An arginine, with a lysine and an isoleucine just after it, stands out on one strand of the target, hydroxyisourate hydrolase from Actinomycetes. It puts a positive charge close to a greasy side chain on the same face of the strand. Everything described here, structures and outcomes alike, came from computer prediction and was never tested at the bench.

The target sequence: MRISAQAVDVVYGRPAAGVRVRIDRKITDVYGNADEWVTVAQAETDGDGCIDLQDWTVDHRLGPGPYRLVFDSDAYFATLGLSAAYKEVSVEVRLTDDSDGCQVEVRLAPYSYSMFFGLRG

The starting design, an 87-residue minibinder: VFNVPVSELRSMTLRELIEFLVAFFKEAISSDDPAISRYFRRQYRYYEDFLLRVNVDEDDEEERSLALNIARIAIYEYARIARESAQ

Folding the sequences together gives this model.
């Protein structure tokens, strides 16, 4: 397993459940004209604010290369009746052949966020 | 290599995309180039459950979109690996 995620709602001090997350892979077209982000997996945080290995739409034992994770935080705050200063939280990550995995934690508030990375041991 | 432009892939139904992917993986896994066959044998293990269990008759747009994106990545990765093997 390569990527796990967690979201925390700092407004209510609890897990952020129902946050949609996607993993995109960067590719270059065959003709070399442009880079493009192509979605390869999607998931939603569970009641504990977590996305476990089996929760992704496709098993994300992904090959090495450039990826990004995108958390749809605006939609999350909208379900709470809140407006956020930002639309989403995204981070580009580079996976390597020998990565055991990447753990990403995001902490969400309407006007700020923080993000933490860890390599899985 | 299957040399299919993106516009053609985008016009495919879920059934056509799944049939394309199955054929693509079968050919790639049988490649004489061990870098290609080894890579796509591993990648097939990731997608096998999806490819075998998707209900192509429901024509679900989320599944179709994922199948399309998997096909685009597969074509890109095949070309990249083939280029690296040619040195």
């Amino acid at each position: 397993m390569r990527i796990s995620a967690q979201a925390v709602d700092v407004v209510y001090g609890r897990p952020a459940a129902g946050v949609r997350v996607r993993i995109d892979r960067k590719i270059t077209d065959v003709y070399g004209n442009a880079d493009e982000w192509v979605t390869v997996a999607q998931a939603e945080t569970d009641g504990d604010g977590c996305i476990d290995l089996q929760d992704w739409t496709v098993d994300h034992r992904l090959g090495p290369g450039p990826y990004r994770l995108v958390f749809d935080s605006d939609a999350y705050f909208a379900t709470l009746g809140l407006s956020a200063a930002y639309k989403e939280v995204s981070v580009e990550v580079r996976l390597t052949d020998d990565s055991d995995g990447c753990q990403v934690e995001v902490r969400l508030a309407p006007y700020s966020y923080s993000m933490f990375f860890g390599l899985r041991g | 290599v299957f040399n299919v432009p993106v516009s053609e892939l985008r016009s495919m139904t879920l059934r056509e995309l799944i049939e394309f992917l199955v054929a693509f993986f079968k050919e790639a896994i049988s490649s004489d180039d061990p870098a290609i066959s080894r890579y796509f044998r591993r990648q097939y293990r990731y997608y096998e459950d999806f490819l075998l269990r998707v209900n192509v008759d429901e024509d679900d747009e989320e599944e179709r979109s994922l199948a399309l994106n998997i096909a685009r990545i597969a074509i890109y990765e095949y070309a990249r690996i083939a280029r690296e093997s040619a040195q």

The model could not place this design on the target with any certainty. Each step made one or more substitutions in the baseline, meaning the best design up to that point, and was judged against it.

The first step, I73R, probably impaired binding. It put a long, charged side chain in place of a branched hydrocarbon on the binder's fourth helix. Neither version docked reliably, so there were no contacts to explain the loss.

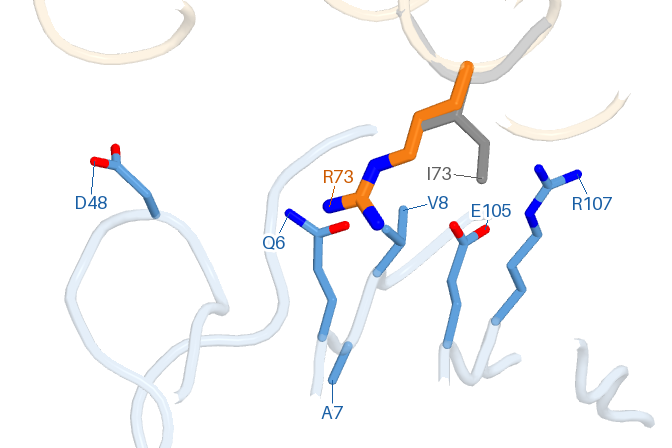
I73R near target Val8, Asp48, Glu105 and Arg107, with the old binder laid onto the new pose, the old side chain gray, the new one orange and target residues blue. Here and below, any dashes link polar atoms that lie close in one sampled model; some don't hold up in repeat predictions, and the text doesn't count them.

Swapped into the baseline, E77D was also predicted to weaken binding. This fourth-helix substitution kept the negative charge and shortened its reach by one carbon. The binder's position remained uncertain, and the starting design stayed.

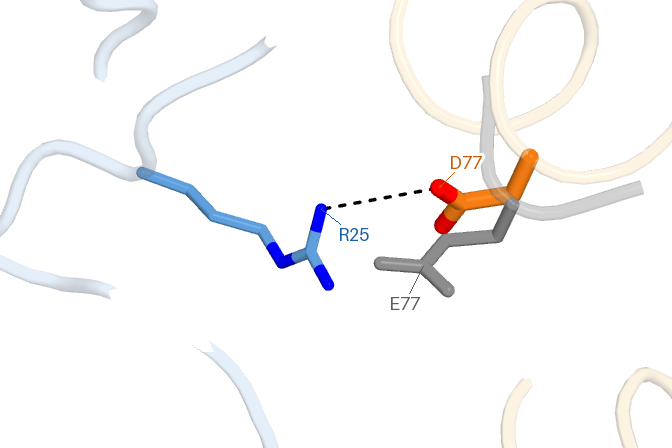
E77D with target Arg25.

When Y46V, Y76F and E77I were tried together, modelled binding dropped. The binder gave up an aromatic ring on its third helix, and a hydroxyl and a charge on its fourth. With no settled complex before or after, I could not trace the loss to any one of them.

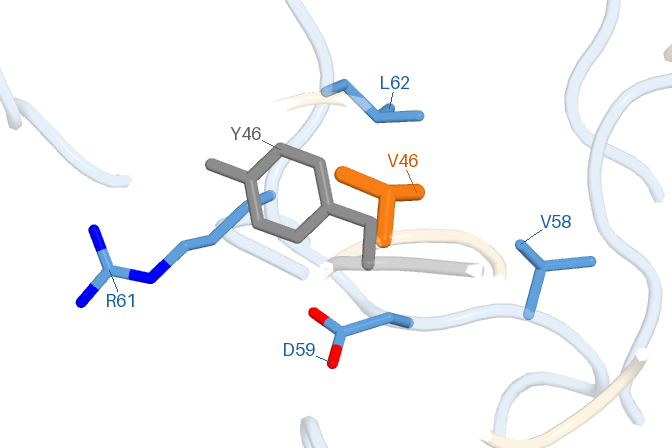
Y46V with target Val58, Asp59, Arg61 and Leu62.

The combination of Y46W, Y47W and Y76H probably impaired binding too. Two third-helix tyrosines became bulkier tryptophans, and a fourth-helix tyrosine became a smaller, more polar histidine. Again there was no dependable interface to inspect.

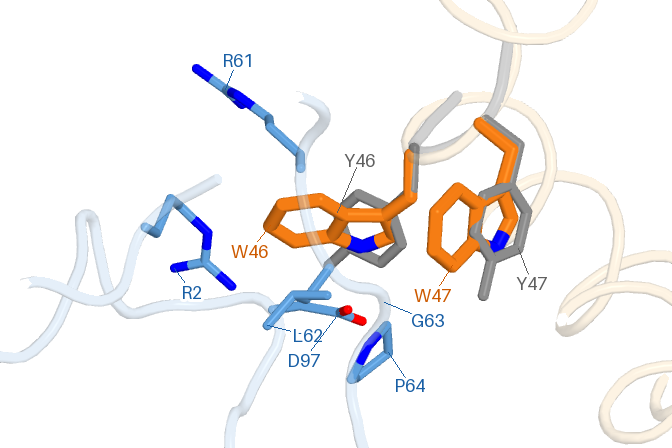
Y46W and Y47W near target Arg61, Leu62, Pro64 and Asp97, with the old binder laid onto the new pose.

Introduced into the starting design, L66I boosted predicted binding and became the baseline. The binder now had a defined position, with Ile66 of the fourth helix resting against the target's Thr39 and Val40 on a strand and Val58 in a loop. Isoleucine has the same volume as leucine but branches closer to the backbone, and I would infer that this shape suited the largely nonpolar patch better.

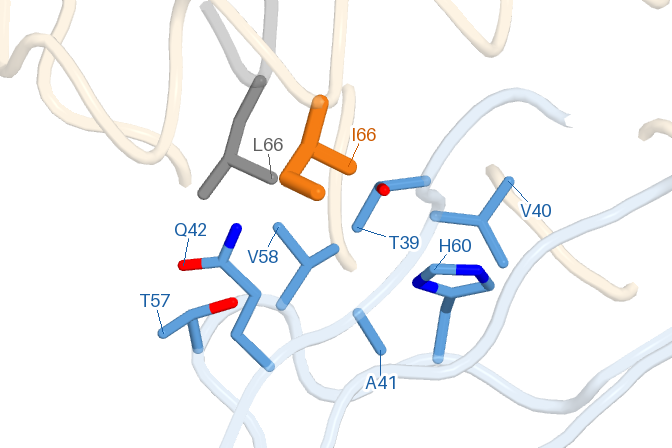
L66I with target Thr39, Val40, Thr57 and Val58.

With Q43Y, I66K and R72N tried together, computed binding fell sharply. In the baseline, the binder's Gln43 only grazed the target's Gly63 and Pro64, whereas Arg72 lay against target Ile27 and formed a salt bridge with Glu36. The variant no longer docked convincingly. A lysine among the target's valines and the loss of that salt bridge were both plausible causes, but this step could not separate them.

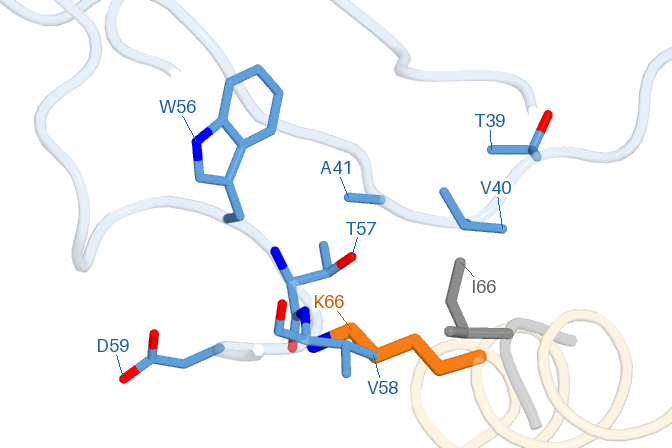
I66K near target Thr39, Val40, Thr57 and Val58, with the variant laid onto the earlier design's pose.

On its own, Y46F probably weakened binding. The binder's Tyr46 had stretched along the target from Arg61 through Leu62 and Gly63 to Pro64, and had made a hydrogen bond to Asp97. Phenylalanine kept the ring, yet the pose became uncertain. That suggested the hydroxyl was useful, perhaps as a polar tip suited to the nearby carboxylate.

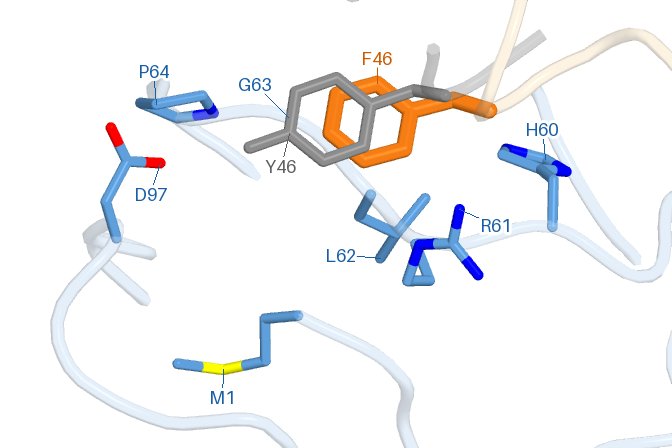
Y46F with target Arg61, Leu62, Gly63, Pro64 and Asp97.

Put into the baseline together, E62D, R72V and E77K greatly impaired predicted binding. All three sat on the fourth helix. Glu62 had merely brushed the target's Gln42 and Thr57, but Arg72 and Glu77 had formed salt bridges with target Glu36 and Arg25, respectively. Valine could not keep the first, and lysine would have set a positive charge against Arg25. Either might explain why the binder lost its defined position.

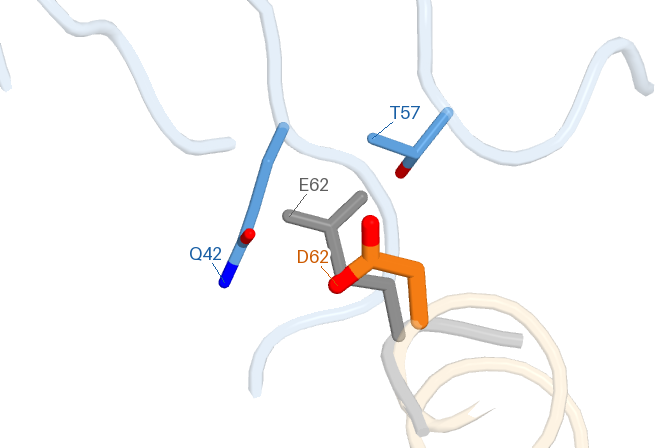
E62D near target Gln42 and Thr57, with the variant laid onto the earlier design's pose.

Next came Y76Q, and binding dropped in the model. The binder's Tyr76 had leaned on the target's Ile27 and Thr28, and with glutamine there was no reliable complex. A flexible amide was presumably a poor replacement for a broad ring over that stretch of strand.

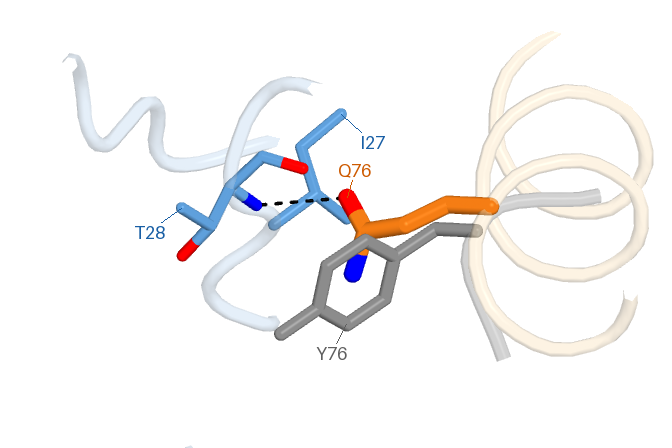
Y76Q with target Ile27 and Thr28.

Together, Q43E, R53E and I66V probably impaired binding severely. Gln43 had been at the margin of the interface, and Arg53, in a binder loop, had made only glancing contact with target Asp59. The variant could not be placed with confidence. Valine may have left the patch around target Val40 and Val58 underfilled, and Glu53 may have repelled Asp59, but neither substitution was tested alone.

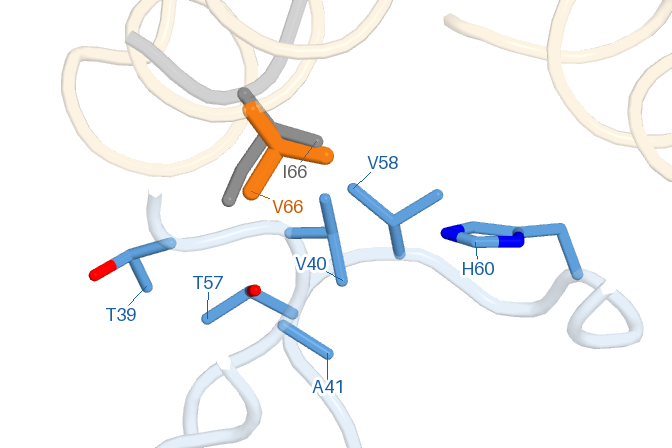
I66V with target Thr39, Val40, Thr57 and Val58.

Swapping F50L, R72Y and I73Q into the baseline caused a large predicted loss of binding. The binder's Phe50, on the third helix, had covered target Val58, and Ile73 had nestled among target Arg25, Ile27 and Val38. The substitutions shrank the first side chain, made the second polar and removed the charge that paired with target Glu36. No clear pose survived, and the damage could have been shared.

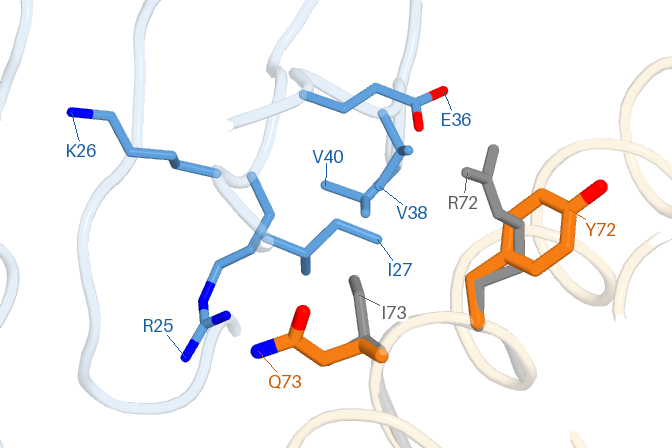
I73Q and R72Y near target Arg25, Ile27, Glu36 and Val38, with the variant laid onto the earlier design's pose.

When Y46N, I66V and R72Y were tried, modelled binding again fell steeply. The binder lost the ring beside target Arg61 to Pro64, some of the bulk against Val40 and Val58, and the partner for Glu36. With several parts of the interface altered and the docking uncertain, no single cause stood out.

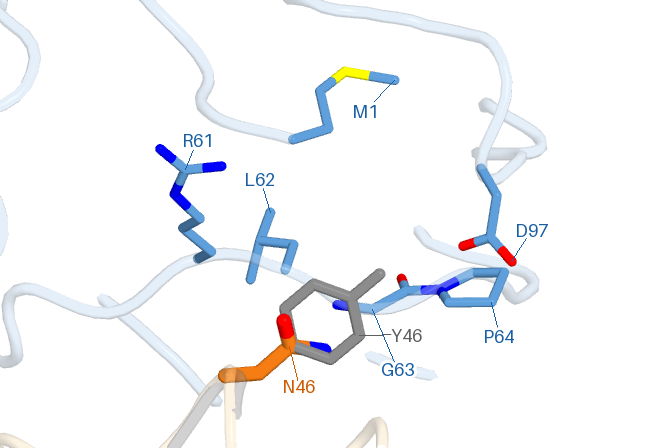
Y46N near target Arg61, Leu62, Pro64 and Asp97, with the variant laid onto the earlier design's pose.

The conservative substitution R72K probably weakened binding. Lysine kept the salt bridge to target Glu36 but lost the contact with Ile27. Charge alone therefore seemed insufficient: arginine, with its longer reach and flat guanidinium group, could apparently serve both neighbors at once.

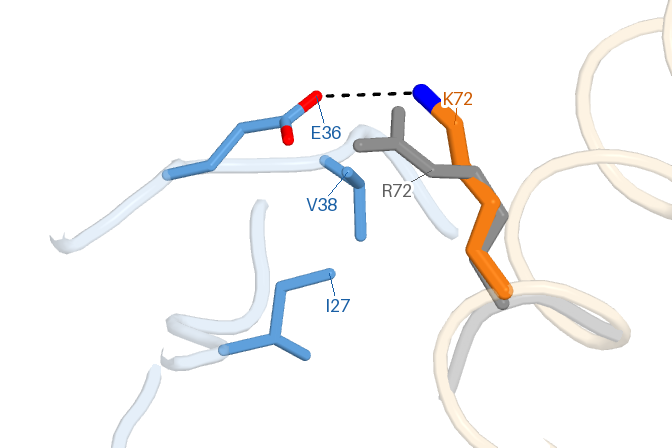
R72K with target Ile27, Glu36 and Val38.

Brought into the baseline together, L68V, I73V and E77D boosted predicted binding greatly, and all three were carried forward. Position 68, on the fourth helix like the others, had no persistent contact with the target before or after. Val73 still met target Arg25 and Ile27 but no longer Val38, and Asp77 kept the salt bridge to Arg25. Elsewhere, the binder's Arg80 came close to that same arginine, a pairing of like charges, and Tyr46 lost its hydrogen bond to target Asp97, so that bond was evidently dispensable here.

These contacts did not explain so large a gain. Shorter side chains may have let the helix settle differently, but no one substitution could take the credit. E77D alone had been unfavorable in the starting design, so its effect may have depended on the surrounding sequence.

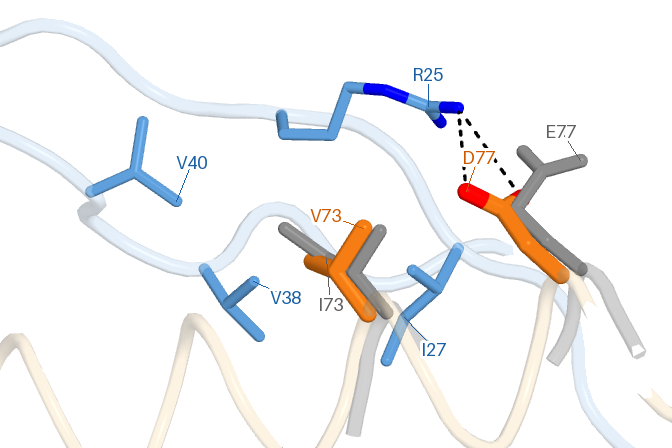
I73V and E77D with target Arg25, Ile27, Val38 and Val40.

Q43E was then tried alone; binding rose in the model, and the substitution was kept. Glutamate skimmed the target's Gly63 and Pro64 just as glutamine had, while the binder's Val73 slipped away from target Ile27. Nothing in those contacts accounted for the improvement, although a negative charge might have suited the neighborhood of target Arg61. Q43E had earlier been part of a strongly unfavorable trio, which showed how a group's result could mislead about one member.

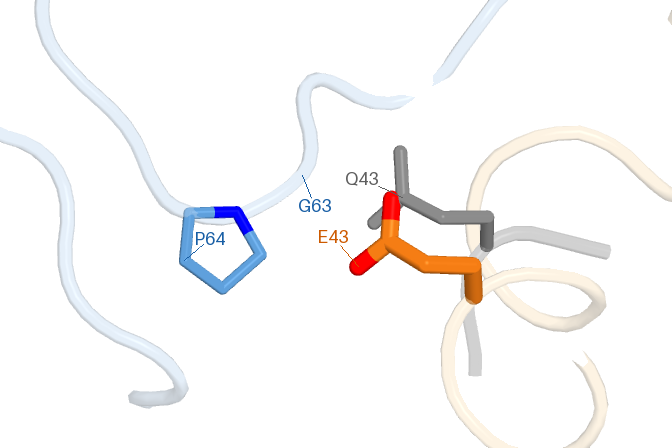
Q43E with target Gly63 and Pro64.

In this new baseline, Y76F probably impaired binding. The ring still lay against the target's Ile27 and Thr28, but farther along the helix the binder's Ile70 lost touch with target Val58. Since glutamine had also fared worse here, tyrosine's combination of ring and hydroxyl seemed to be preferred, though no hydrogen bond explained the hydroxyl's part.

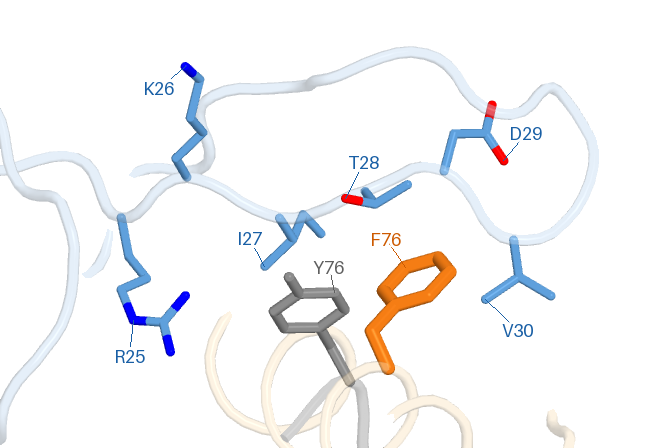
Y76F with target Arg25, Lys26, Ile27 and Thr28.

Swapped into the baseline, I70V reduced predicted binding. Ile70, on the binder's fourth helix, had spanned the target's Val40, Val58 and His60, whereas valine only just reached Val40. The extra carbon was likely needed to bridge the strand and the loop, and the isoleucine stayed.

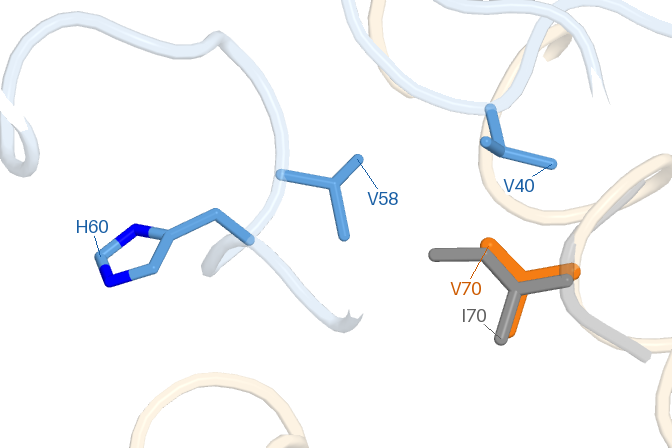
I70V with target Val40, Val58 and His60.

The best design overall carried Q43E, L66I, L68V, I73V and E77D. It was predicted to bind far better than the starting design, with a confidently modelled interface.

Its sequence: VFNVPVSELRSMTLRELIEFLVAFFKEAISSDDPAISRYFRREYRYYEDFLLRVNVDEDDEEERSIAVNIARVAIYDYARIARESAQ

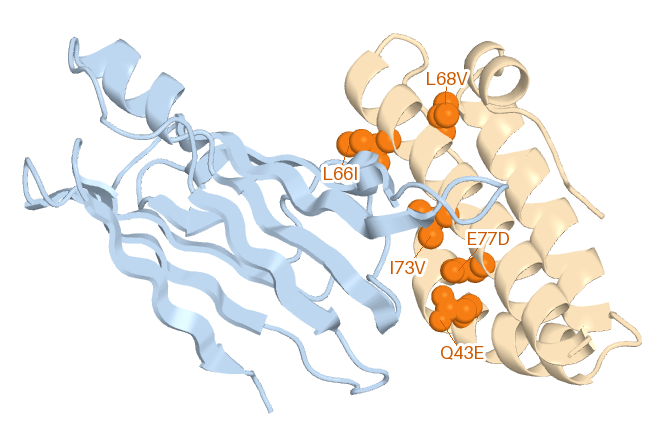
The whole final complex, with the target pale blue, the binder pale orange and the side chains that differ from the start as orange spheres.

For this target, the predictions favored a hydrophobic center with charged partners around it. The binder's Ile66 and Ile70, joined by Phe50, covered the patch around target Val40 and Val58. Isoleucine did better than leucine at 66 and better than valine at 70. Farther along the fourth helix, Asn69 hydrogen-bonded to the backbone of target Thr39, Arg72 engaged both Ile27 and Glu36, and Tyr76 covered Ile27 and Thr28. Target Arg25 was met by a small nonpolar Val73 and an acidic Asp77, and target Arg20 by Glu62.

On the third helix, the predictions favored tyrosine at 46 and glutamate at 43. In the final model, Tyr46 lay along target Arg61 to Pro64 and again hydrogen-bonded to Asp97, which also formed salt bridges with the binder's Arg42 and Arg45. Tyr47 rested on target His60, and the backbones of Tyr46 and Phe50 hydrogen-bonded to those of target Arg61 and Asp59, respectively. Like charges remained between binder Asp49 and target Asp59, and between binder Arg80 and target Arg25; whether relieving them would help was not tested.

The clearest things to avoid, on these predictions, were removing the hydroxyl from either Tyr46 or Tyr76, exchanging Arg72 even for lysine, and shortening Ile70. Charged or polar side chains at 66 and 73, valine at 66 and a positive charge at 77 also looked unfavorable, although that evidence came from combined substitutions or from designs without a settled pose.